The target is the peptide maturation system acyl carrier-related protein from Dorea longicatena.

Target sequence: MNEEEKLKQIIIKVGGDYEYIRAHPKEKLLGRKIGLWARDLLIIYFEIKKELNINIPENMIINGEFDTYEGIEKIVMDN

Starting nanobody binder, numbered sequentially along its chain: QVQLVESGGGLVQAGDSLRLSCAASGRLSGPQFFGWFRQALGKEREFVAVIDNSDGGTYYTDSVKGRFTISRDNAKNTVYLQMNSLKPEDTAVYYCARIRMFFGGVTDSGGIRFYWGQGTQVTVSS

Modelled complex:
């Protein structure tokens, strides 16, 4: 199973509308249109590290790269 | 500043139970989560369990679901990890963490900040 499919399953697991989210990669995940919660982003962070076996430094997340699907996808693909 | 002190670790046999405690001190402000993480020798620190301080909601890594329970005592400002049916693969240093999430504004970047305790060793032998 490739990284894109794993990321899809993680987003679905937290209740995200994956097709909408992927189609709007610059939309804020916590914004009204997508409507994820702080806890959802935290779970996505943990699941990416586990399921994709990626070491994500905490400072990368602090710099706001986890705010959008585009940011998360870049983290996944660049590792 | 917030201090976290873990306790309750030790050497046990497979199948045993242990309860870890994490006492938090200092002034806490804003939305926060508390979690348990573990680091086995030669491996990276991994997520075990998290509790949302606002509503008590919990989330667990798959390998511990049904065996471990995270809970909180607000009066004692203490977070617990009840570990049942322990296995040798649960052997690790267990860390308590305070987790804060910051969401970006006009001038600020969003992110996740972890504040770690010193850790407590759990060793499970057969």
């Amino acid at each position: 199973m490739n990284e894109e499919e794993k990321l899809k399953q993680i987003i679905i697991k937290v209740g995200g509308d994956y097709e909408y989210i992927r189609a709007h990669p610059k939309e804020k995940l916590l914004g009204r249109k997508i409507g994820l919660w702080a806890r959802d982003l935290l779970i996505i962070y943990f699941e990416i590290k586990k399921e994709l076996n990626i070491n994500i430094p905490e400072n990368m997340i602090i710099n706001g790269e986890f705010d959008t699907y585009e940011g998360i996808e870049k983290i996944v693909m660049d590792n | 500043q917030v201090q976290l002190v873990e306790s309750g670790g030790g050497l046990v046999q497979a199948g045993d139970s242990l309860r870890l405690s994490c006492a938090a001190s200092g002034r806490l402000s804003g939305p926060q989560f508390f979690g348990w993480f573990r680091q086995a020798l030669g491996k990276e620190r991994e997520f075990v369990a998290v509790i949302d301080n606002s509503d008590g909601g919990t989330y667990y890594t798959d390998s511990v679901k049904g065996r471990f329970t995270i809970s909180r005592d607000n009066a004692k400002n203490t977070v617990y990890l009840q570990m049942n049916s322990l296995k040798p693969e649960d052997t690790a240093v267990y860390y308590c963490a305070r987790i804060r999430m910051f969401f970006g504004g006009v001038t600020d970047s969003g992110g996740i900040r972890f504040y770690w305790g010193q850790g407590t060793q759990v060793t499970v032998s057969s």

All structures and binding outcomes here are computed predictions, and none has been measured.

## Round 1

Q: Are the binder edits Asp52 to Glu and Ser109 to His, together, favourable or unfavourable?

A: Neither; the prediction is neutral, and the starting design remains the reference, the best so far. In CDR2, Glu52 preserves the salt bridge to target Arg39. In CDR3, Ser109 only grazes target Ile62, while His109 rests against target Asn63 and hydrogen-bonds to its backbone, without net benefit.

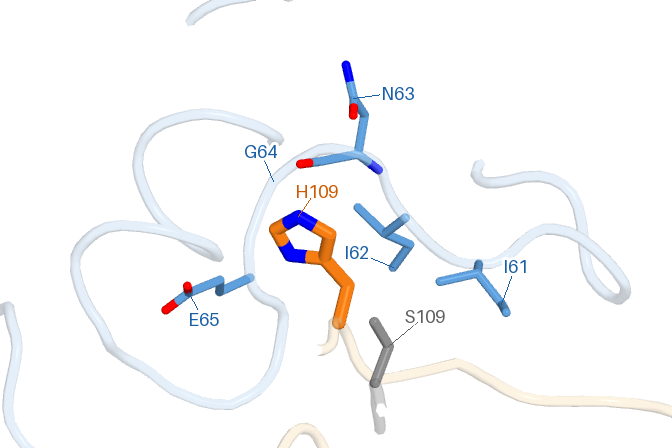
Ser109 to His near target Ile62 and Asn63, with the old side chain gray, the new one orange and target residues blue. These views use one predicted model apiece and draw its polar contacts as dashes; the discussion ignores those that don't recur across predictions.

## Round 2

Q: Does Asp52 to Leu compromise binding?

A: Yes, predicted binding is compromised, so the edit is dropped. No reliable pose emerges, but uncharged leucine cannot replace the salt bridge to target Arg39, which probably explains the loss.

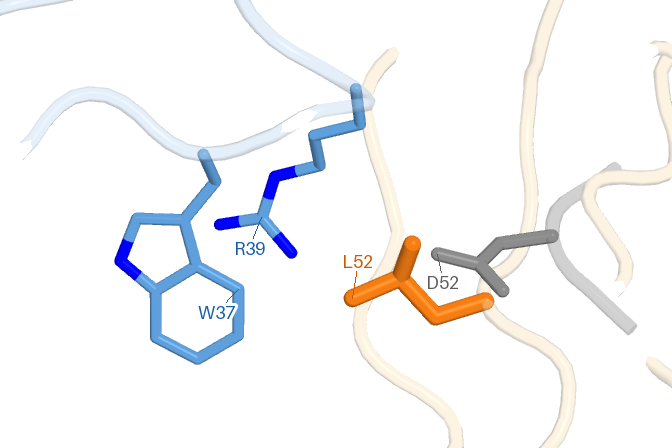
Asp52 to Leu beside target Trp37 and Arg39.

## Round 3

Q: Does Phe114 to Val enhance binding?

A: No, it reduces predicted binding, and Phe114 stays. This CDR3 ring lies against target Tyr45, Phe46 and Glu58. Valine is probably too small to span them, though its pose is uncertain.

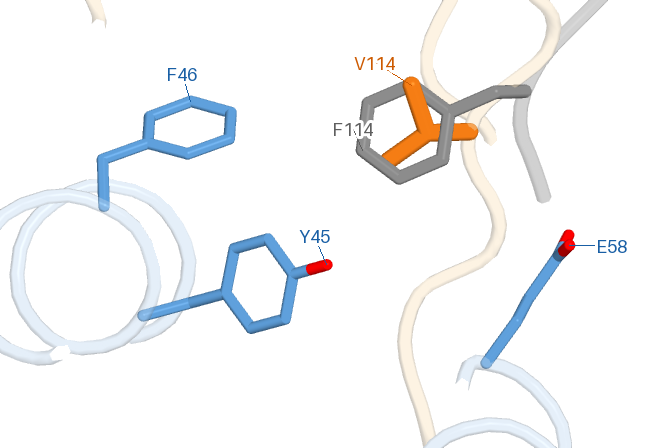
Phe114 to Val with target Tyr45, Phe46 and Glu58.

## Round 4

Q: Is Ser29 to Pro with Met101 to Val bad news for binding?

A: No, good news: predicted binding rises, making this the reference. Position 29 in CDR1 has no lasting target contact either way. In CDR3, Met101 touches target Ala38, Leu41 and Leu42, whereas Val101 reaches only Ala38. Binder Ser109 also settles against target Gly64, but the contacts don't clearly explain the gain.

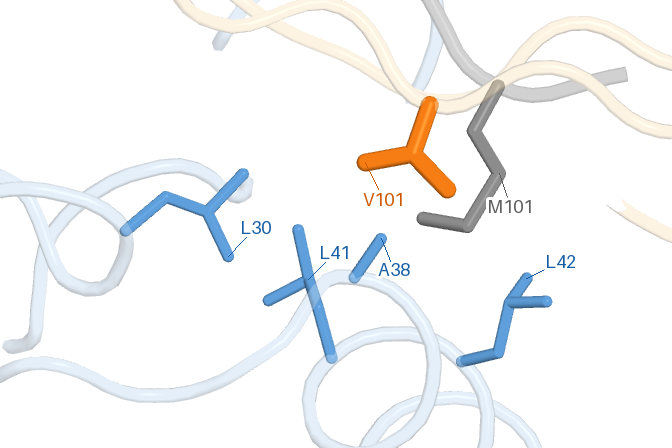
Met101 to Val near target Ala38, Leu41 and Leu42.

## Round 5

Q: If only improvements are worth keeping, does Pro31 to Val with Val101 to Met qualify?

A: It doesn't; modelled binding goes down. Position 31 in CDR1 makes no stable target contact. Met101 reaches target Leu41, Leu42 and Phe66 instead of Ala38, while the binder loses its contacts with target Gly64 and its Asp62 salt bridge to target Lys50. The longer side chain may unsettle the fit.

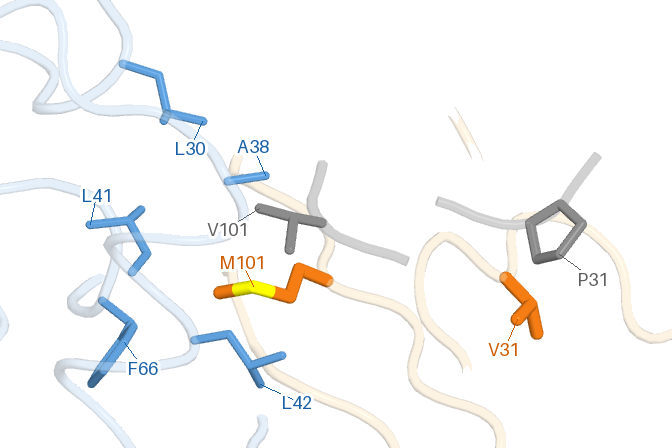
Val101 to Met and Pro31 to Val, with target Ala38, Leu41, Leu42 and Phe66.

## Round 6

Q: Is Asp52 to Glu alone favourable or unfavourable?

A: Neither; it is predicted to be neutral, so Asp52 stays. Both acids pair with target Arg39. Given the leucine result, charge seems to matter more here than length.

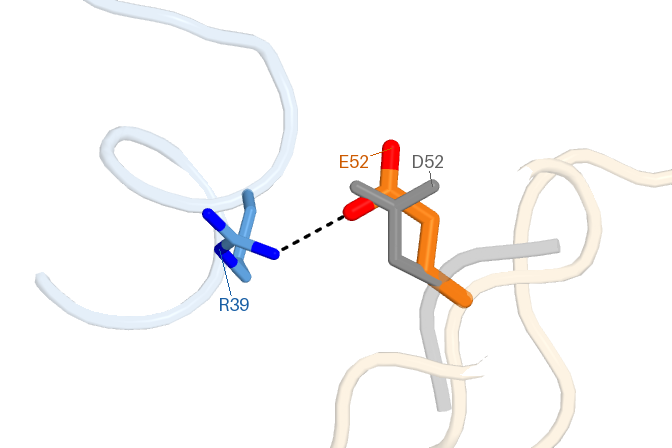
Asp52 to Glu beside target Arg39.

## Round 7

Q: Do Val50 to Phe and Ser109 to His compromise binding?

A: They don't; they strengthen predicted binding, and both enter the reference. Val50 in CDR2 touches only target Phe46, while the larger Phe50 also reaches Arg39, Leu42 and Ile43, plausibly covering that largely hydrophobic helix face better. His109 trades serine's hydrogen bond to target Asn63 for bonds to Gly64 and Asp67. Neither edit can take sole credit.

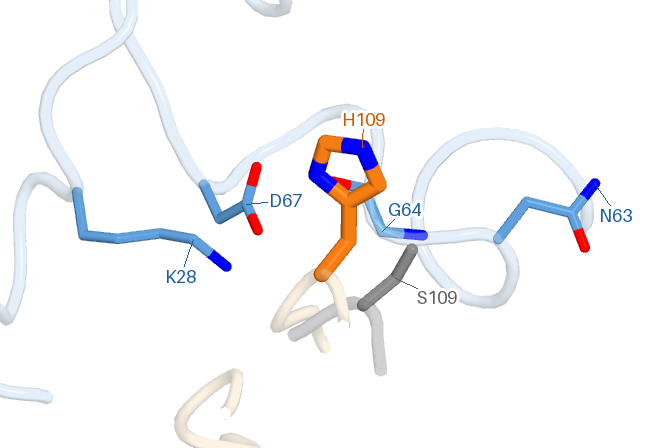
Ser109 to His near target Asn63, Gly64 and Asp67.

## Round 8

Q: Does combining Phe34 to Asp with Gly110 to Val enhance binding?

A: Yes, it enhances computed binding and becomes the reference. Position 34 in CDR1 has no persistent target contact. In CDR3, Val110 keeps glycine's backbone hydrogen bond to target Asp67 and adds a nonpolar side chain against Leu41. That may help offset losses elsewhere, including binder Ile112's contacts with target Leu41 and Ile61.

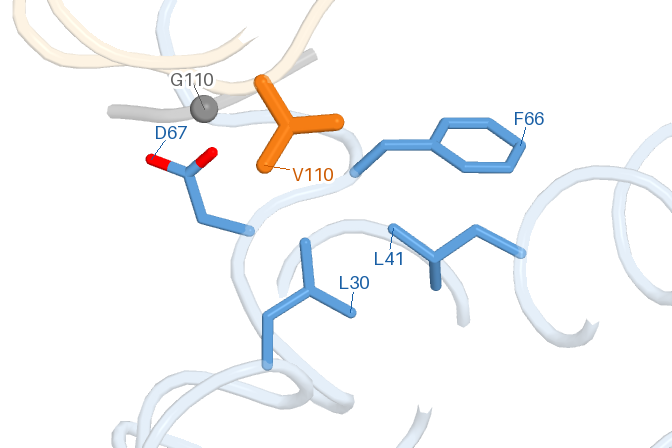
Gly110 to Val near target Leu41, Phe66 and Asp67.

## Round 9

Q: Is His109 to Ala with Phe114 to Gln bad news?

A: Yes, predicted binding suffers badly, and both are discarded. Ala109 only skims the target, losing histidine's hydrogen bond to target Asp67; binder Val110 loses its bond there too. Gln114 makes a backbone hydrogen bond to target Glu58 but gives up the aromatic packing against Tyr45 and Phe46. Both edits may contribute.

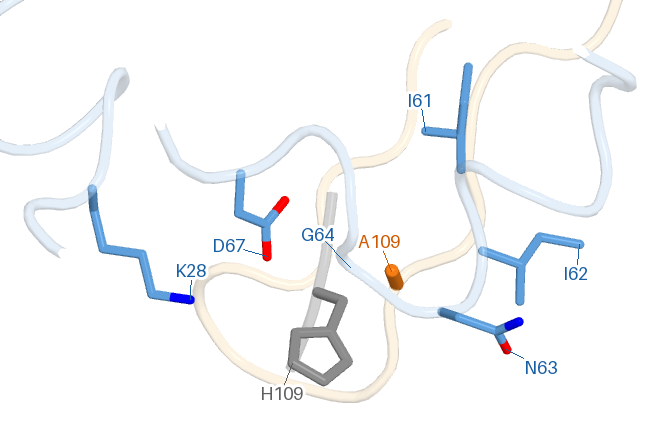
His109 to Ala near target Asn63, Gly64 and Asp67.

## Round 10

Q: On a budget reserved for improvements, does Val101 to Met with Val110 to Gly qualify?

A: It doesn't; predicted binding falls. Met101 adds target Leu41 and Leu42 to its Ala38 contact, but Gly110 lets go of target Leu41 and Asp67, and binder His109 loses its bond to that aspartate. Methionine's extra reach apparently cannot make up for a looser CDR3.

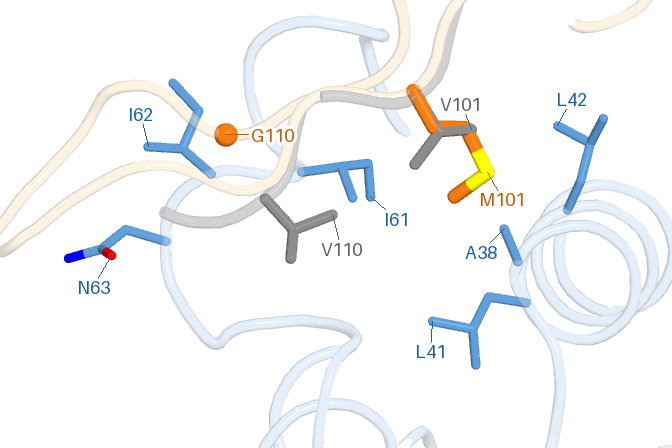
Val110 to Gly and Val101 to Met near target Ala38, Leu41 and Leu42, with the old binder overlaid on the new pose.

## Round 11

Q: Is Phe33 to His favourable or unfavourable?

A: Unfavourable in the prediction, so Phe33 stays. This CDR1 ring covers target Ala38, Arg39 and Leu42, whereas histidine retains only Leu42. A smaller, more polar ring seems less suited to this patch.

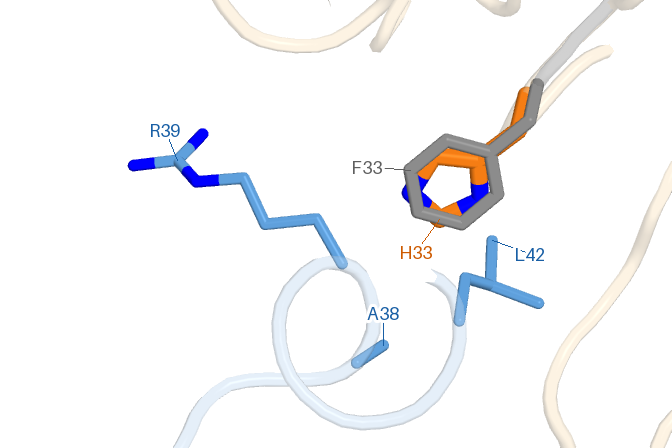
Phe33 to His beside target Ala38, Arg39 and Leu42.

## Round 12

Q: Do Val101 to Phe and Ile112 to Gly compromise binding?

A: Yes, modelled binding is severely compromised, and the reference stands. In the reference, Val101 touches target Ala38, while Ile112 in CDR3 sits against target Leu42 and Tyr45. Phenylalanine may crowd one site and glycine empty the other, but the variant has no dependable pose to confirm this.

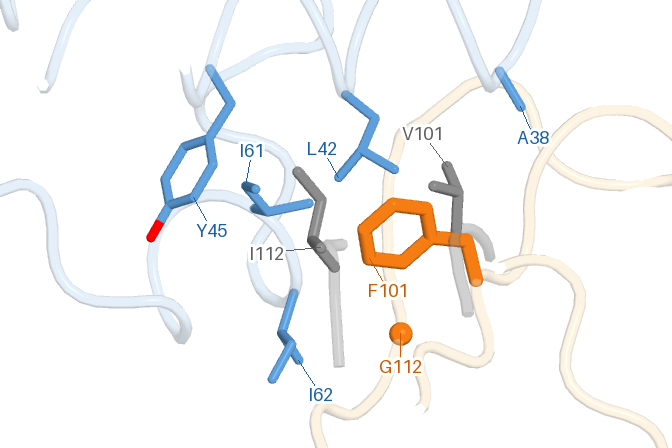
Ile112 to Gly and Val101 to Phe, with target Ala38, Leu42 and Tyr45.

## Round 13

Q: Does Phe33 to Tyr with Ile99 to Lys enhance binding?

A: No, it greatly reduces predicted binding, and neither is kept. Phe33 and CDR3's Ile99 both touch target Leu42, with Ile99 also meeting target Phe46. Burying a lysine charge there is probably costly, and tyrosine's hydroxyl may add to the cost. The new contacts cannot be placed reliably.

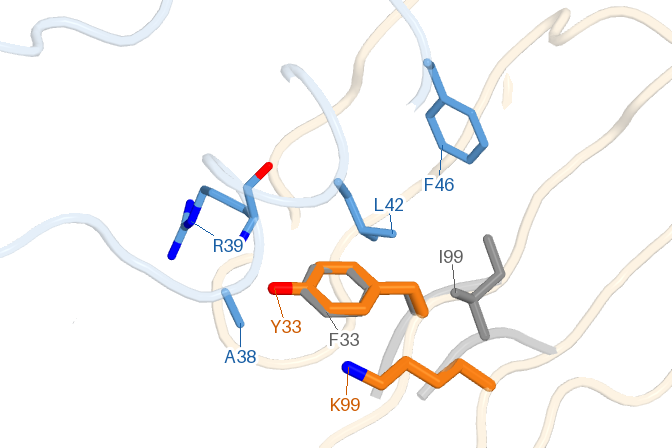
Phe33 to Tyr and Ile99 to Lys near target Leu42 and Phe46, with the variant overlaid on the earlier pose.

## Round 14

Q: Is Pro31 to Val alone bad news?

A: No, the predicted news is neutral, and Pro31 stays. Neither residue engages the target steadily. Although the reference has since changed, this points to Met101 as the likelier liability in round 5.

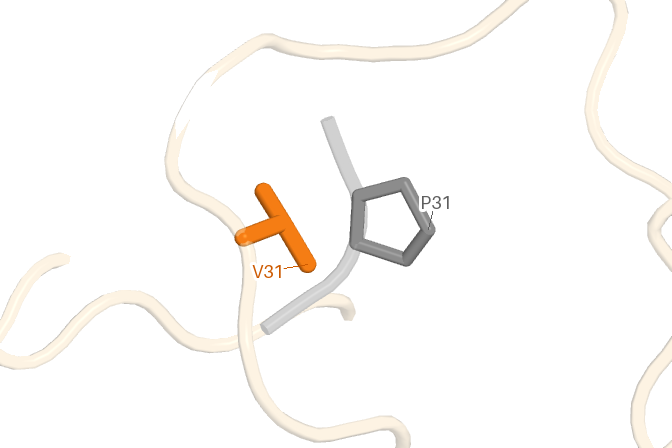
Pro31 to Val, with no target residue near enough to draw.

## Round 15

Q: If a variant must improve binding to be kept, does His109 to Leu qualify?

A: It doesn't; computed binding is flat. His109 lies along target Asn63, Gly64 and Asp67. Leu109 instead meets target Leu41 and Ile61 and makes a backbone hydrogen bond to Asp67. Binder Val110 loses its own contacts with target Leu41 and Asp67, so leucine appears to take over its neighbour's job.

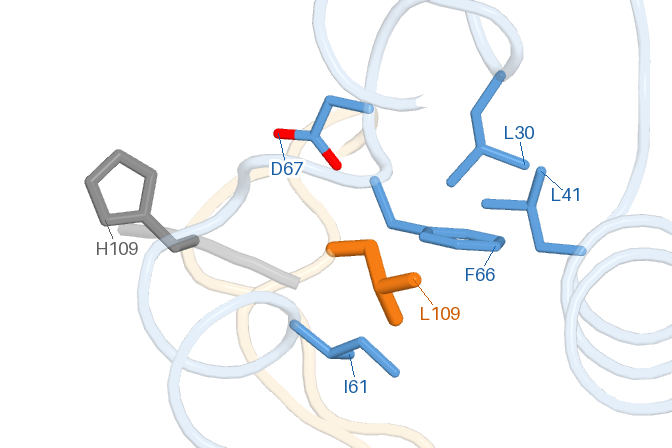
His109 to Leu near target Leu41, Ile61 and Asp67, with the old binder overlaid on the new pose.

## Round 16

Q: Is Phe33 to Tyr with Ile112 to Tyr favourable or unfavourable?

A: It is predicted to be strongly unfavourable and is dropped. Tyr33 loses target Ala38 and Tyr112 loses target Tyr45, although each gains a hydrogen bond to the target's backbone. Binder Tyr59 also loses its bond to target Glu47. The added bulk and polarity probably disturb the hydrophobic centre.

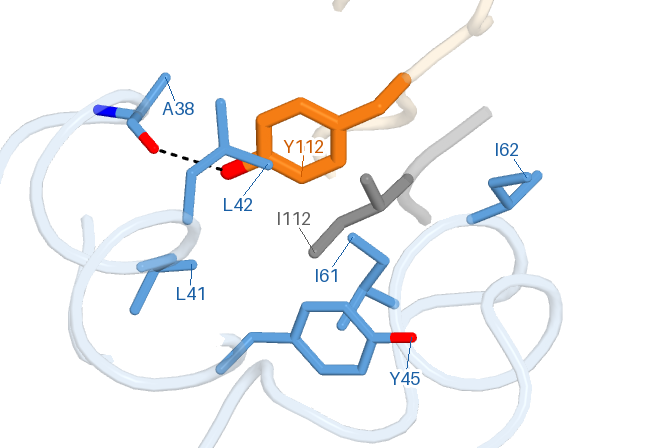
Ile112 to Tyr near target Ala38, Leu42 and Tyr45.

## Round 17

Q: Do His109 to Ser and Phe114 to Ile compromise binding?

A: Yes, predicted binding drops sharply, so the reference holds. Ser109 still hydrogen-bonds to target Asp67 but lacks histidine's packing. Ile114 retains target Glu58 while losing Tyr45 and Phe46. Alongside the valine and glutamine variants, this suggests that position 114 needs a large aromatic face.

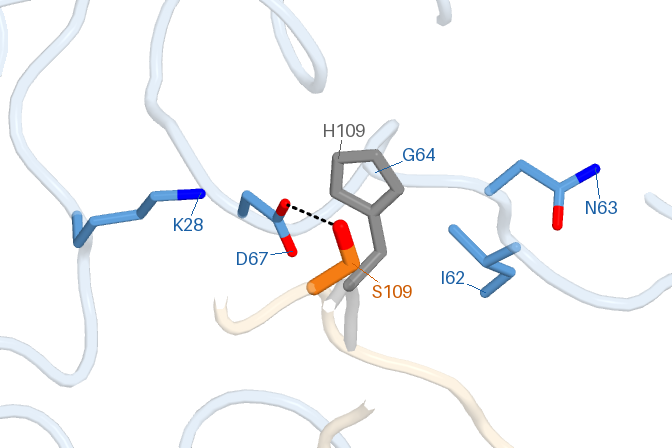
His109 to Ser near target Asn63, Gly64 and Asp67.

## Round 18

Q: Does Gly104 to Glu enhance binding?

A: Yes, it enhances predicted binding and joins the reference. Gly104 in CDR3 has no stable target contact, and Glu104 merely brushes target Ile62, which explains little. Binder His109 gains contact with target Ile62, and Val110 with target Phe66, so the effect may come through loop shape.

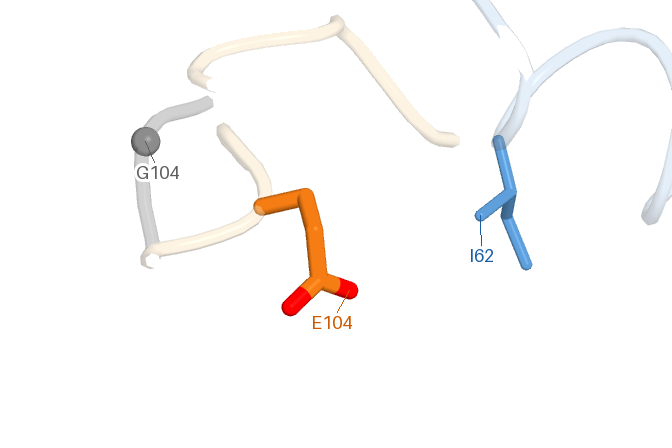
Gly104 to Glu near target Ile62.

## What this target wants

The best design comes from round 18 and is predicted to bind far better than the start. It carries Ser29 to Pro, Phe34 to Asp, Val50 to Phe, Met101 to Val, Gly104 to Glu, Ser109 to His and Gly110 to Val.

Final sequence: QVQLVESGGGLVQAGDSLRLSCAASGRLPGPQFDGWFRQALGKEREFVAFIDNSDGGTYYTDSVKGRFTISRDNAKNTVYLQMNSLKPEDTAVYYCARIRVFFEGVTDHVGIRFYWGQGTQVTVSS

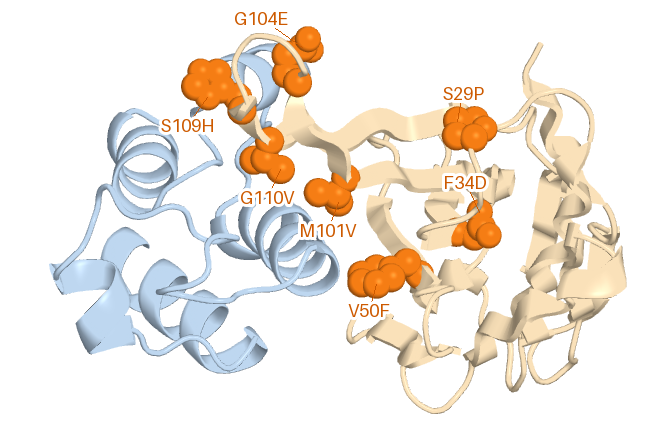
The final complex, with the target pale blue, the binder pale orange and side chains that differ from the start as orange spheres.

The predictions favour hydrophobic cover for the target's helical face from Ala38 to Phe46. The binder supplies phenylalanines at 33, 50 and 114, supported by framework Phe37 and Phe47, and aliphatic side chains at 99, 101, 110 and 112. Around this core, they favour an acid at binder position 52, which joins Asp55 in pairing with target Arg39, and CDR3 hydrogen bonding to target Asp67. Histidine or leucine serves at 109, and glutamate is preferred to glycine at 104.

They disfavour removing the charge at 52, histidine at 33 and non-aromatic residues at 114. On evidence from paired edits only, they also argue against tyrosine at 33 or 112, lysine at 99, larger residues than valine at 101, and glycine at 110 or 112.